# Reshaping a nanobody against the UPF0248 protein CO114_00780

The target, from unclassified Euryarchaeota and possibly one domain of the protein: MPTAKEVLNKIKWSKDIKKAEIWYLHRGAPNNTIVISGNDIVSLHHSFMELEGETMIPYHRLLKIFYDGKLVWERR

The starting nanobody: QVQLVESGGGLVQAGDSLRLSCAASGRTFSILLMAWFRQAPGKEREFVAAISLITGLTYYADSVRGRFTISKDNAKNTVNLRMNSLKSEDTAIYYCAAVDLENYEGGFSPEGYDYWGQGTQVTVSS

Predicted complex (target, then binder):
């Protein structure tokens, strides 16, 4: 099964990152989940994705990735 | 629970425009996605358009892309569907639907949505 990083890179380079919706773990948010659009990703690094405002989210905190409304990756 | 109330349906001529609204009330803080579905006589309910209340991302069925626009008004917990260039094949009951973030598993099948409105009739005469 592909990793979250591999899925995000595939979307970025072979599809349309603007159609991605990414869920990540955040204590204190409703359902401990923050939801972002692929437009919010500034860069994909080795171990984390960088968001605007210099926010760095490690890939192991990702919960789900949707592309064009369809689930394409989910944390086990 | 969440209640959804559609409005704006009616009888129009082909080529006309119409605007549907869906107001959400109740425990709406957990809703991820609001959507429009439609059901023509003798057919199954089909997806029309959806919008994420969190990210603002929009999704459209191919049959309406370019003609319909979904938008949200966060201040009123309202989602609107602006329907331009209406055709007789757009005749249907239009349903507003919503799904909680915790229950969403992707896709646009009717079975994946938690809350439904009563529907509003749109009739397009040729």
């Amino acid at each position: 099964m592909p990793t979250a990083k591999e899925v995000l890179n595939k979307i970025k380079w072979s599809k349309d990152i603007k159609k991605a919706e990414i869920w990540y773990l955040h204590r204190g948010a409703p359902n401990n989940t923050i939801v972002i659009s692929g437009n919010d990703i500034v860069s994909l690094h080795h171990s984390f994705m960088e968001l605007e405002g210099e926010t760095m989210i490690p890939y192991h905190r990702l919960l789900k990735i949707f592309y064009d409304g369809k689930l394409v990756w989910e944390r086990r | 629970q969440v209640q959804l109330v559609e409005s704006g349906g009616g009888l129009v001529q082909a080529g006309d425009s119409l605007r549907l609204s869906c107001a959400a009330s109740g425990r709406t803080f957990s809703i991820l996605l609001m959507a429009w579905f439609r059901q023509a006589p003798g057919k199954e309910r089909e997806f029309v358009a959806a919008i994420s209340l969190i990210t603002g991302l929009t999704y459209y069925a191919d049959s309406v892309r370019g003609r319909f626009t979904i938008s949200k008004d966060n201040a009123k917990n309202t989602v609107n569907l602006r329907m331009n260039s209406l055709k007789s094949e757009d005749t249907a009951i239009y349903y507003c639907a919503a799904v909680d973030l915790e229950n969403y598993e992707g896709g646009f099948s009717p079975e994946g949505y938690d809350y439904w409105g009563q529907g509003t009739q749109v009739t397009v005469s040729s």

The site is mostly strand, including target Glu21, Trp23, Val35 to Ser37, Lys64 and Phe66, with loops supplying Asn31, Asp68 and Gly69. Numbering runs sequentially along each chain, without an antibody scheme.

All structures and outcomes here come from computation, and none from measurement. Each round changes the nanobody and compares the result with the working design, the best so far.

## Round 1

Q: Binder Leu32 in CDR1 rests on target Trp23, and Tyr59 in CDR2 on target Asp68 and Gly69. What follows from leucine 32 to methionine with tyrosine 59 to phenylalanine?

A: The predicted effect is strongly negative. No reliable pose emerges, so we cannot tell whether methionine's flexibility or the missing hydroxyl matters.

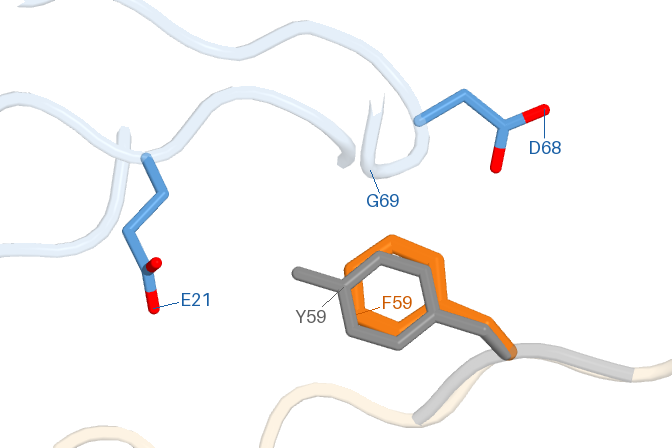
Tyrosine 59 to phenylalanine, overlaid on the earlier pose, with the old side chain gray, the new orange, and target Glu21, Asp68 and Gly69 blue. Here and below, any dashes link polar atoms that lie close in one sampled model; the text goes by what most predictions agree on, which may be fewer bonds.

## Round 2

Q: In CDR2, Ile54 touches target Val35, while Thr55 hydrogen-bonds to target Glu21 and lies along Val35 to Ser37. What about isoleucine 54 to threonine with threonine 55 to serine?

A: The predicted effect is sharply negative, and the placement is uncertain. Both changes remove carbon, probably thinning the cover over this strand.

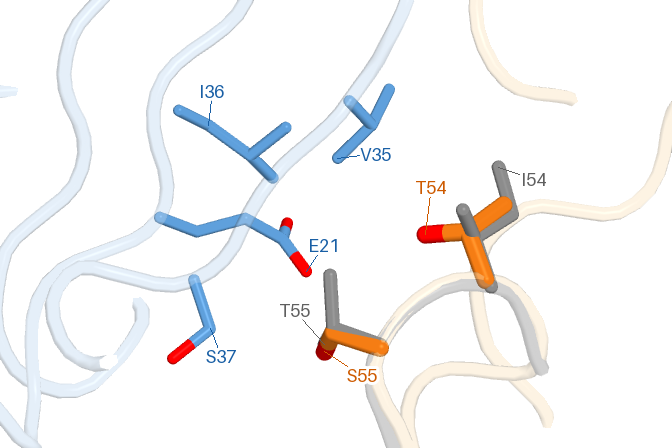
Isoleucine 54 to threonine and threonine 55 to serine, overlaid near target Glu21 and Val35 to Ser37.

## Round 3

Q: Tyr104 in CDR3 lies against target Phe66 and hydrogen-bonds to the backbone of Gly69, which binder Tyr59 also touches. How does tyrosine 59 to tryptophan fare with tyrosine 104 to arginine?

A: We get a large negative predicted effect and no dependable complex. Tryptophan may crowd the target loop, or arginine may replace aromatic packing poorly.

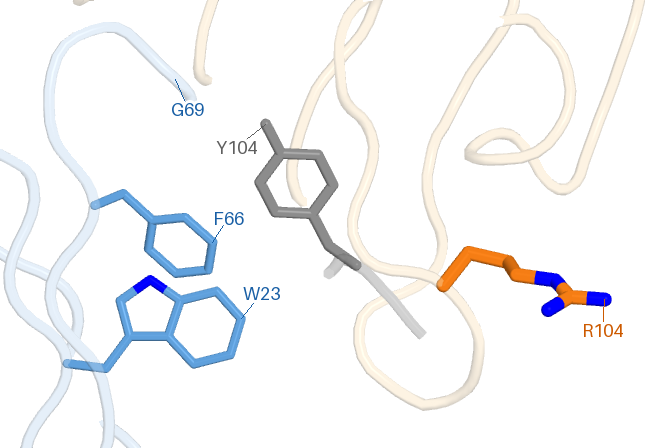
Tyrosine 104 to arginine, overlaid near target Trp23, Phe66 and Gly69.

## Round 4

Q: Binder Tyr59 covers target Asp68 and Gly69, Glu102 grazes target Asn31, and Gly107 forms a backbone-to-backbone hydrogen bond with target Gly69. Suppose we take tyrosine 59 to alanine, glutamate 102 to glutamine and glycine 107 to alanine?

A: The predicted effect is heavily negative, with no trustworthy pose. Losing the ring or hindering the close backbone approach could each loosen the hold on Gly69.

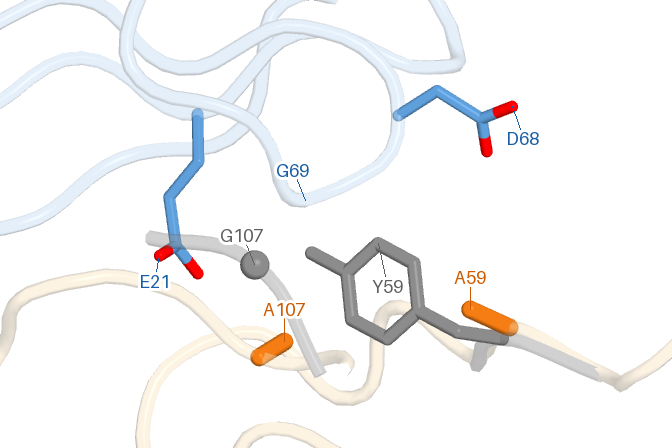
Tyrosine 59 to alanine and glycine 107 to alanine, overlaid near target Asp68 and Gly69.

## Round 5

Q: Binder Tyr59 and Gly107 both meet target Gly69. What of tyrosine 59 to phenylalanine with glycine 107 to lysine?

A: Strongly negative is the predicted effect, and the docking is unresolved. A side chain at 107 may obstruct the backbone bond, though the change at 59 is also suspect.

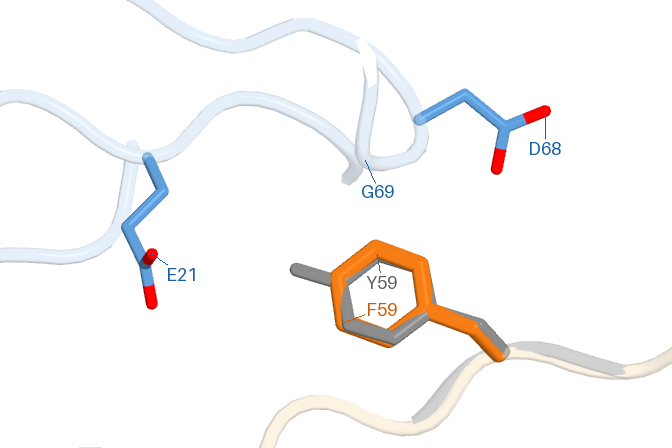
Tyrosine 59 to phenylalanine, overlaid near target Asp68 and Gly69.

## Round 6

Q: Binder Leu32 sits on target Trp23, and Thr55 bonds to target Glu21 beside Val35 to Ser37. What do leucine 32 to isoleucine and threonine 55 to valine bring?

A: The predicted effect is positive, and both changes enter the working design. Ile32 now reaches Val35 as well as Trp23, while Val55 keeps threonine's packing without its hydrogen bond. Binder Leu101 gains target Asn31, Leu57 eases off Glu21, and Tyr104 trades its Gly69 bond for one from its own backbone to target Lys64. Fuller nonpolar cover may explain the gain, but neither change is isolated.

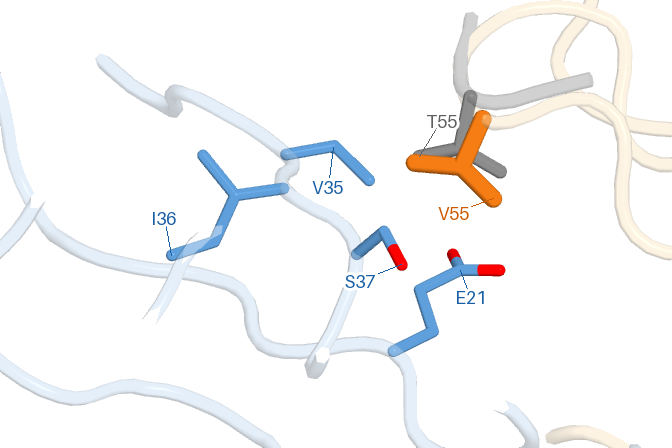
Threonine 55 to valine, with target Glu21 and Val35 to Ser37.

## Round 7

Q: Binder Tyr104 now lies against target Trp23 and Phe66, and Tyr59 remains on the Gly69 loop. What happens with tyrosine 59 to phenylalanine and tyrosine 104 to phenylalanine?

A: The predicted effect is steeply negative, leaving no credible pose. Only hydroxyls are removed, so at least one seems important, though the earlier contacts do not show why.

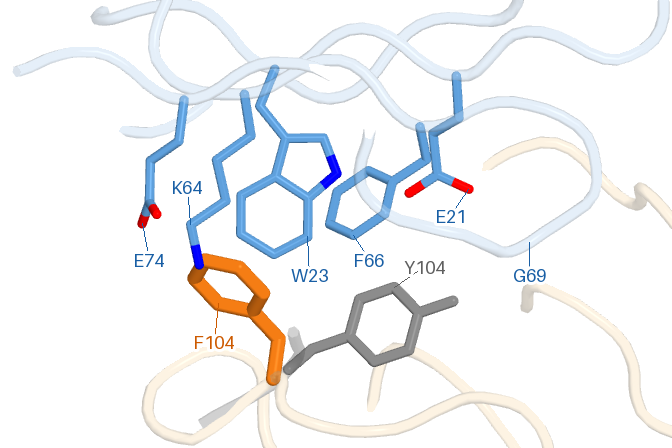
Tyrosine 104 to phenylalanine, overlaid near target Trp23, Lys64 and Phe66.

## Round 8

Q: Binder Ile32, Leu101 and Tyr104 all press on target Trp23, with Leu101 also meeting Asn31 and Thr33. How about isoleucine 32 to leucine, leucine 101 to lysine and tyrosine 104 to aspartate?

A: A large negative predicted effect follows, without a settled pose. Leucine serves at 32 in the starting design, so the charges beside a nonpolar ring are likelier culprits.

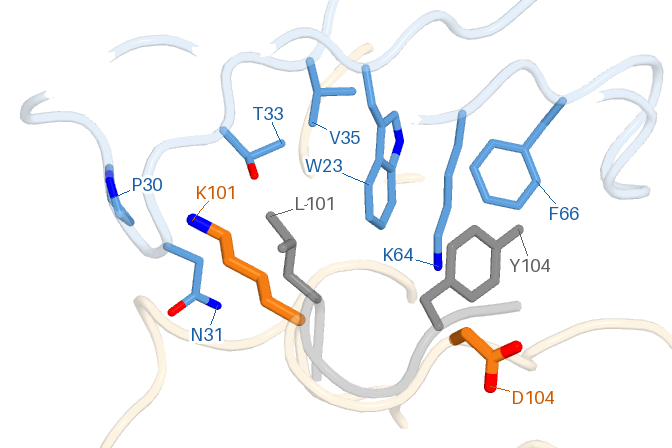
Tyrosine 104 to aspartate and leucine 101 to lysine, overlaid near target Trp23, Thr33 and Phe66.

## Round 9

Q: Ser52 in CDR2 hydrogen-bonds to target Glu21, and Leu101 contacts target Trp23, Asn31 and Thr33. Where do serine 52 to asparagine and leucine 101 to phenylalanine lead?

A: Here the predicted effect is negative. Both new residues keep the old partners, while binder Val55 loses its packing on Glu21. The ring may fit less comfortably than leucine, but the contacts do not settle it.

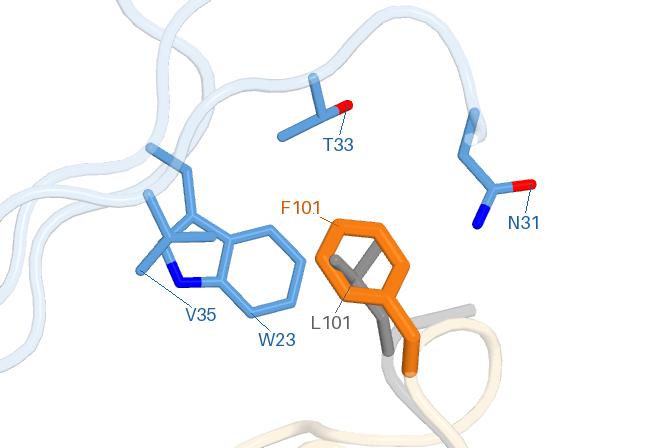
Leucine 101 to phenylalanine, with target Trp23, Asn31, Thr33 and Val35.

## Round 10

Q: Binder Asp100 only brushes target Asn31, whereas Tyr104 leans on target Trp23 and Phe66. What comes of aspartate 100 to serine with tyrosine 104 to arginine?

A: The predicted effect is severely negative, and no convincing complex forms. As in round 3, arginine may be a poor partner for the aromatic patch.

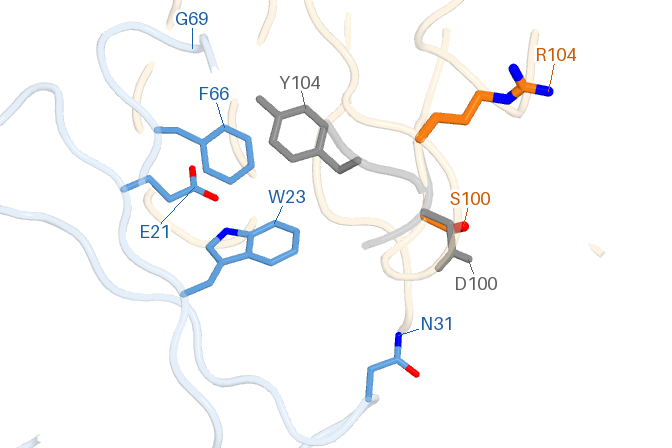
Tyrosine 104 to arginine and aspartate 100 to serine, overlaid near target Trp23, Asn31 and Phe66.

## Round 11

Q: Binder Ile32 spans target Trp23 and Val35, Asp100 skims target Asn31, and Glu105 skims target Lys64, Phe66 and Leu71. What if we take isoleucine 32 to leucine, aspartate 100 to threonine and glutamate 105 to valine?

A: The pairing has a strongly negative predicted effect and an uncertain pose. Such light CDR3 contacts hardly explain it, so the loop's own shape may be disturbed.

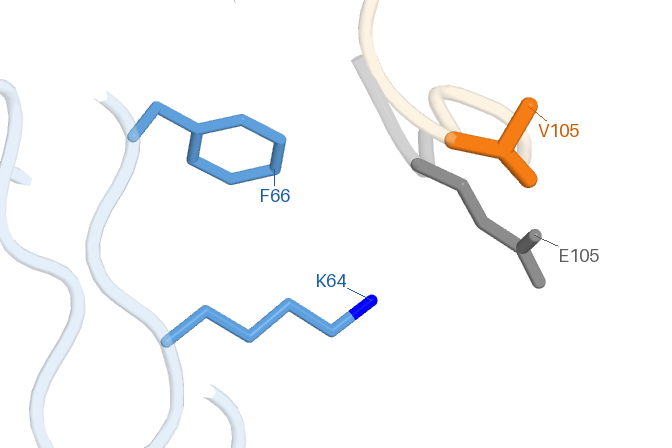
Glutamate 105 to valine, with target Lys64 and Phe66.

## Round 12

Q: Binder Ile32 covers target Trp23 and Val35, and Gly106 lightly meets target Phe66, Gly69 and Leu71. How do isoleucine 32 to aspartate and glycine 106 to glutamine fare?

A: Their predicted effect is deeply negative, with no secure placement. Burying a carboxylate is usually costly, and CDR3 may also need glycine's flexibility.

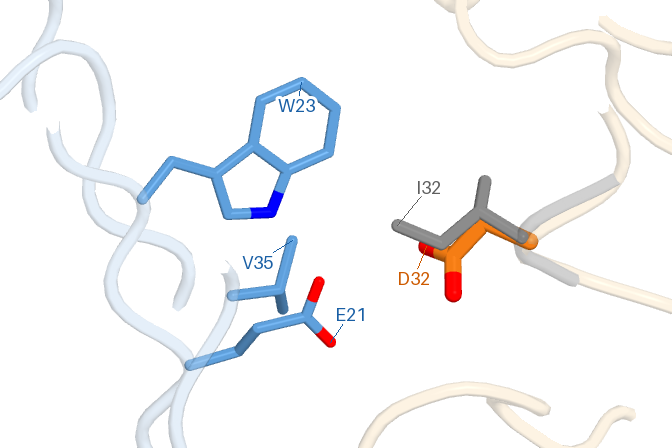
Isoleucine 32 to aspartate, overlaid near target Glu21, Trp23 and Val35.

## Round 13

Q: Binder Leu57 grazes target Lys18 to Glu21, and Glu102 grazes target Asn31. What about leucine 57 to isoleucine with glutamate 102 to glutamine?

A: The predicted effect is essentially neutral, so the working design stands. The same faint contacts persist, suggesting that these edge positions tolerate similar shapes.

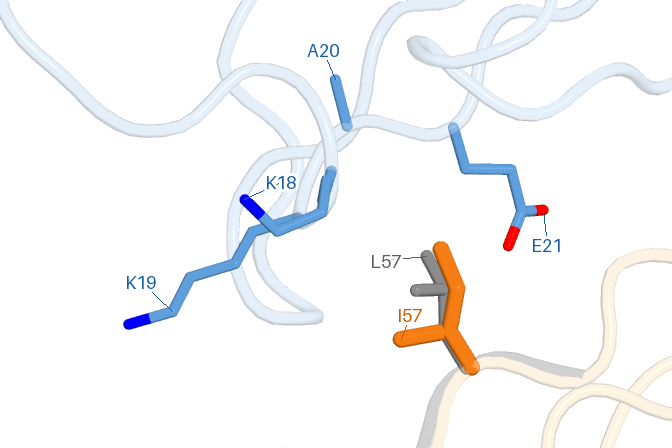
Leucine 57 to isoleucine, with target Lys18 to Glu21.

## Round 14

Q: Binder Ile32 rests on target Trp23 and Val35, Val55 on target Glu21 and Val35 to Ser37, and Phe108 on target Gly69. What follows from isoleucine 32 to methionine, valine 55 to tyrosine and phenylalanine 108 to lysine?

A: The predicted effect is strongly negative, and the pose cannot be trusted. Tyrosine may be too bulky for the strand, but three packing residues change together.

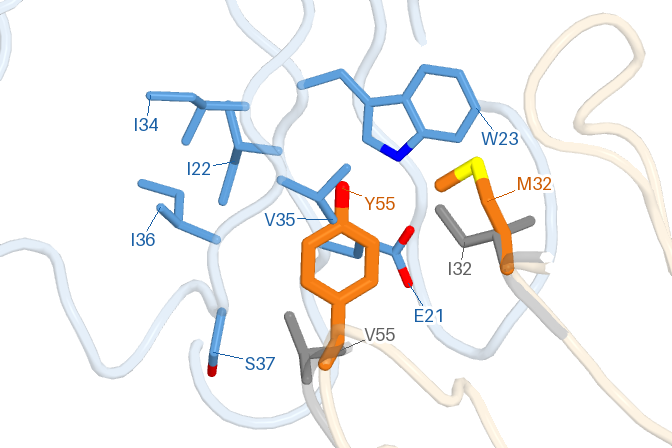
Valine 55 to tyrosine and isoleucine 32 to methionine, overlaid near target Trp23 and Val35 to Ser37.

## Round 15

Q: Binder Leu57 skirts target Lys18 to Glu21, while Tyr104 meets target Trp23, Phe66 and Lys64. Suppose we take leucine 57 to tyrosine and tyrosine 104 to glutamate?

A: We find a large negative predicted effect and no clear pose. A possible attraction to Lys64 apparently cannot replace the ring, although bulk at 57 may contribute.

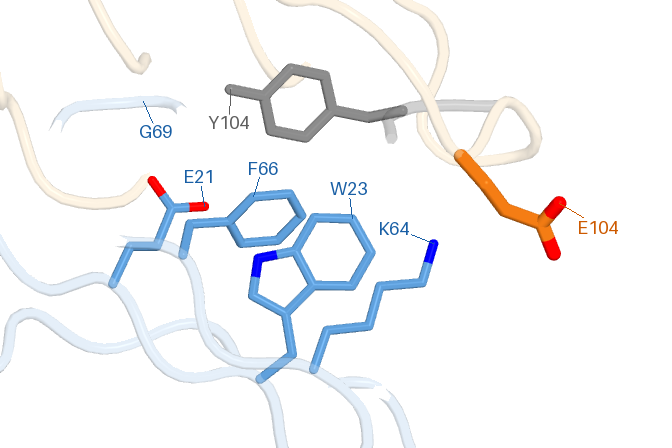
Tyrosine 104 to glutamate, overlaid near target Trp23, Lys64 and Phe66.

## Round 16

Q: Binder Val55 lies on target Glu21 and Val35 to Ser37, Asp100 brushes target Asn31, and Glu105 brushes target Lys64, Phe66 and Leu71. What of valine 55 to glutamine, aspartate 100 to leucine and glutamate 105 to aspartate?

A: The predicted effect is sharply negative, with the docking in doubt. Glutamine may overfill a compact spot, or Asp100 may be needed to shape CDR3.

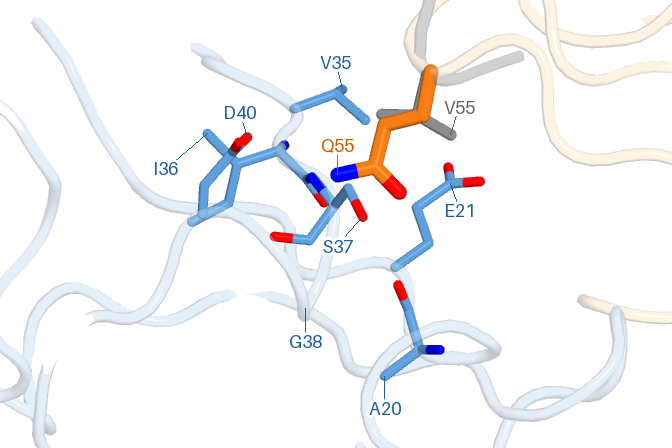
Valine 55 to glutamine, overlaid near target Glu21 and Val35 to Ser37.

## Round 17

Q: Binder Ser52 bonds to target Glu21, and Glu102 just reaches target Asn31. What do serine 52 to asparagine and glutamate 102 to lysine bring?

A: The predicted effect is positive, and both carry forward. Asn52 keeps the bond, Lys102 still only grazes Asn31, and binder Val55 again loses its Glu21 packing. Round 9 shares the asparagine and that loss, so the difference lies with Phe101 there, Lys102 here, or both. The contacts do not explain the gain.

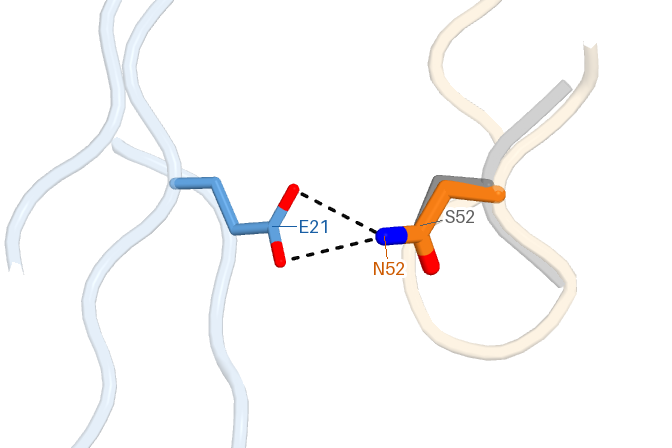
Serine 52 to asparagine, with target Glu21.

## Round 18

Q: Phe29 in CDR1 has no steady partner, Val55 rests on target Val35 to Ser37, and Glu105 skims target Phe66 and Leu71. What happens with phenylalanine 29 to serine, valine 55 to threonine and glutamate 105 to asparagine?

A: This set has a positive predicted effect and becomes the working design. Asn105 hydrogen-bonds to target Lys64, Thr55 keeps Ile36 and Ser37 but releases Val35, and binder Leu57 gains Ser37. Ser29 has no lasting contact either. The new bond plausibly helps, though its share is untested.

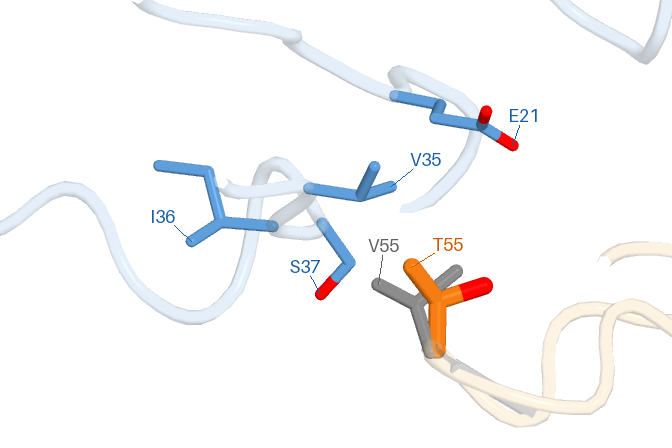
Valine 55 to threonine, with target Glu21 and Val35 to Ser37.

## What the target wants

The round 18 design is the best overall, with a confidently modelled interface and a large predicted gain over the start. It carries Ser29, Ile32, Asn52, Lys102 and Asn105, with threonine restored at 55.

Its sequence: QVQLVESGGGLVQAGDSLRLSCAASGRTSSIILMAWFRQAPGKEREFVAAINLITGLTYYADSVRGRFTISKDNAKNTVNLRMNSLKSEDTAIYYCAAVDLKNYNGGFSPEGYDYWGQGTQVTVSS

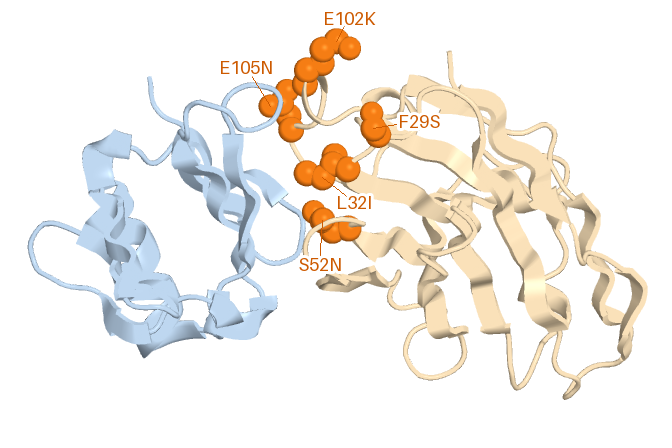
The final complex, target pale blue and binder pale orange, with side chains that differ from the start as orange spheres.

Because changes always come in groups, each preference is an inference. The predictions favor nonpolar cover for target Trp23, Val35 and Phe66, supplied by binder Ile32, Ile54, Leu101 and Tyr104. They favor a small branched residue, threonine or valine, at binder 55, and neutral hydrogen-bonding side chains at 52 and 105, facing target Glu21 and Lys64. Around target Gly69, they favor keeping binder Tyr59 and Phe108 for packing and Gly107 for the backbone bond.

The predictions disfavor charges against the aromatic patch and long or bulky residues at 55. Every variant replacing binder Tyr59, Tyr104, Asp100 or Gly107 fares far worse, so these are best left alone, while peripheral positions 29 and 102 appear to leave room for change.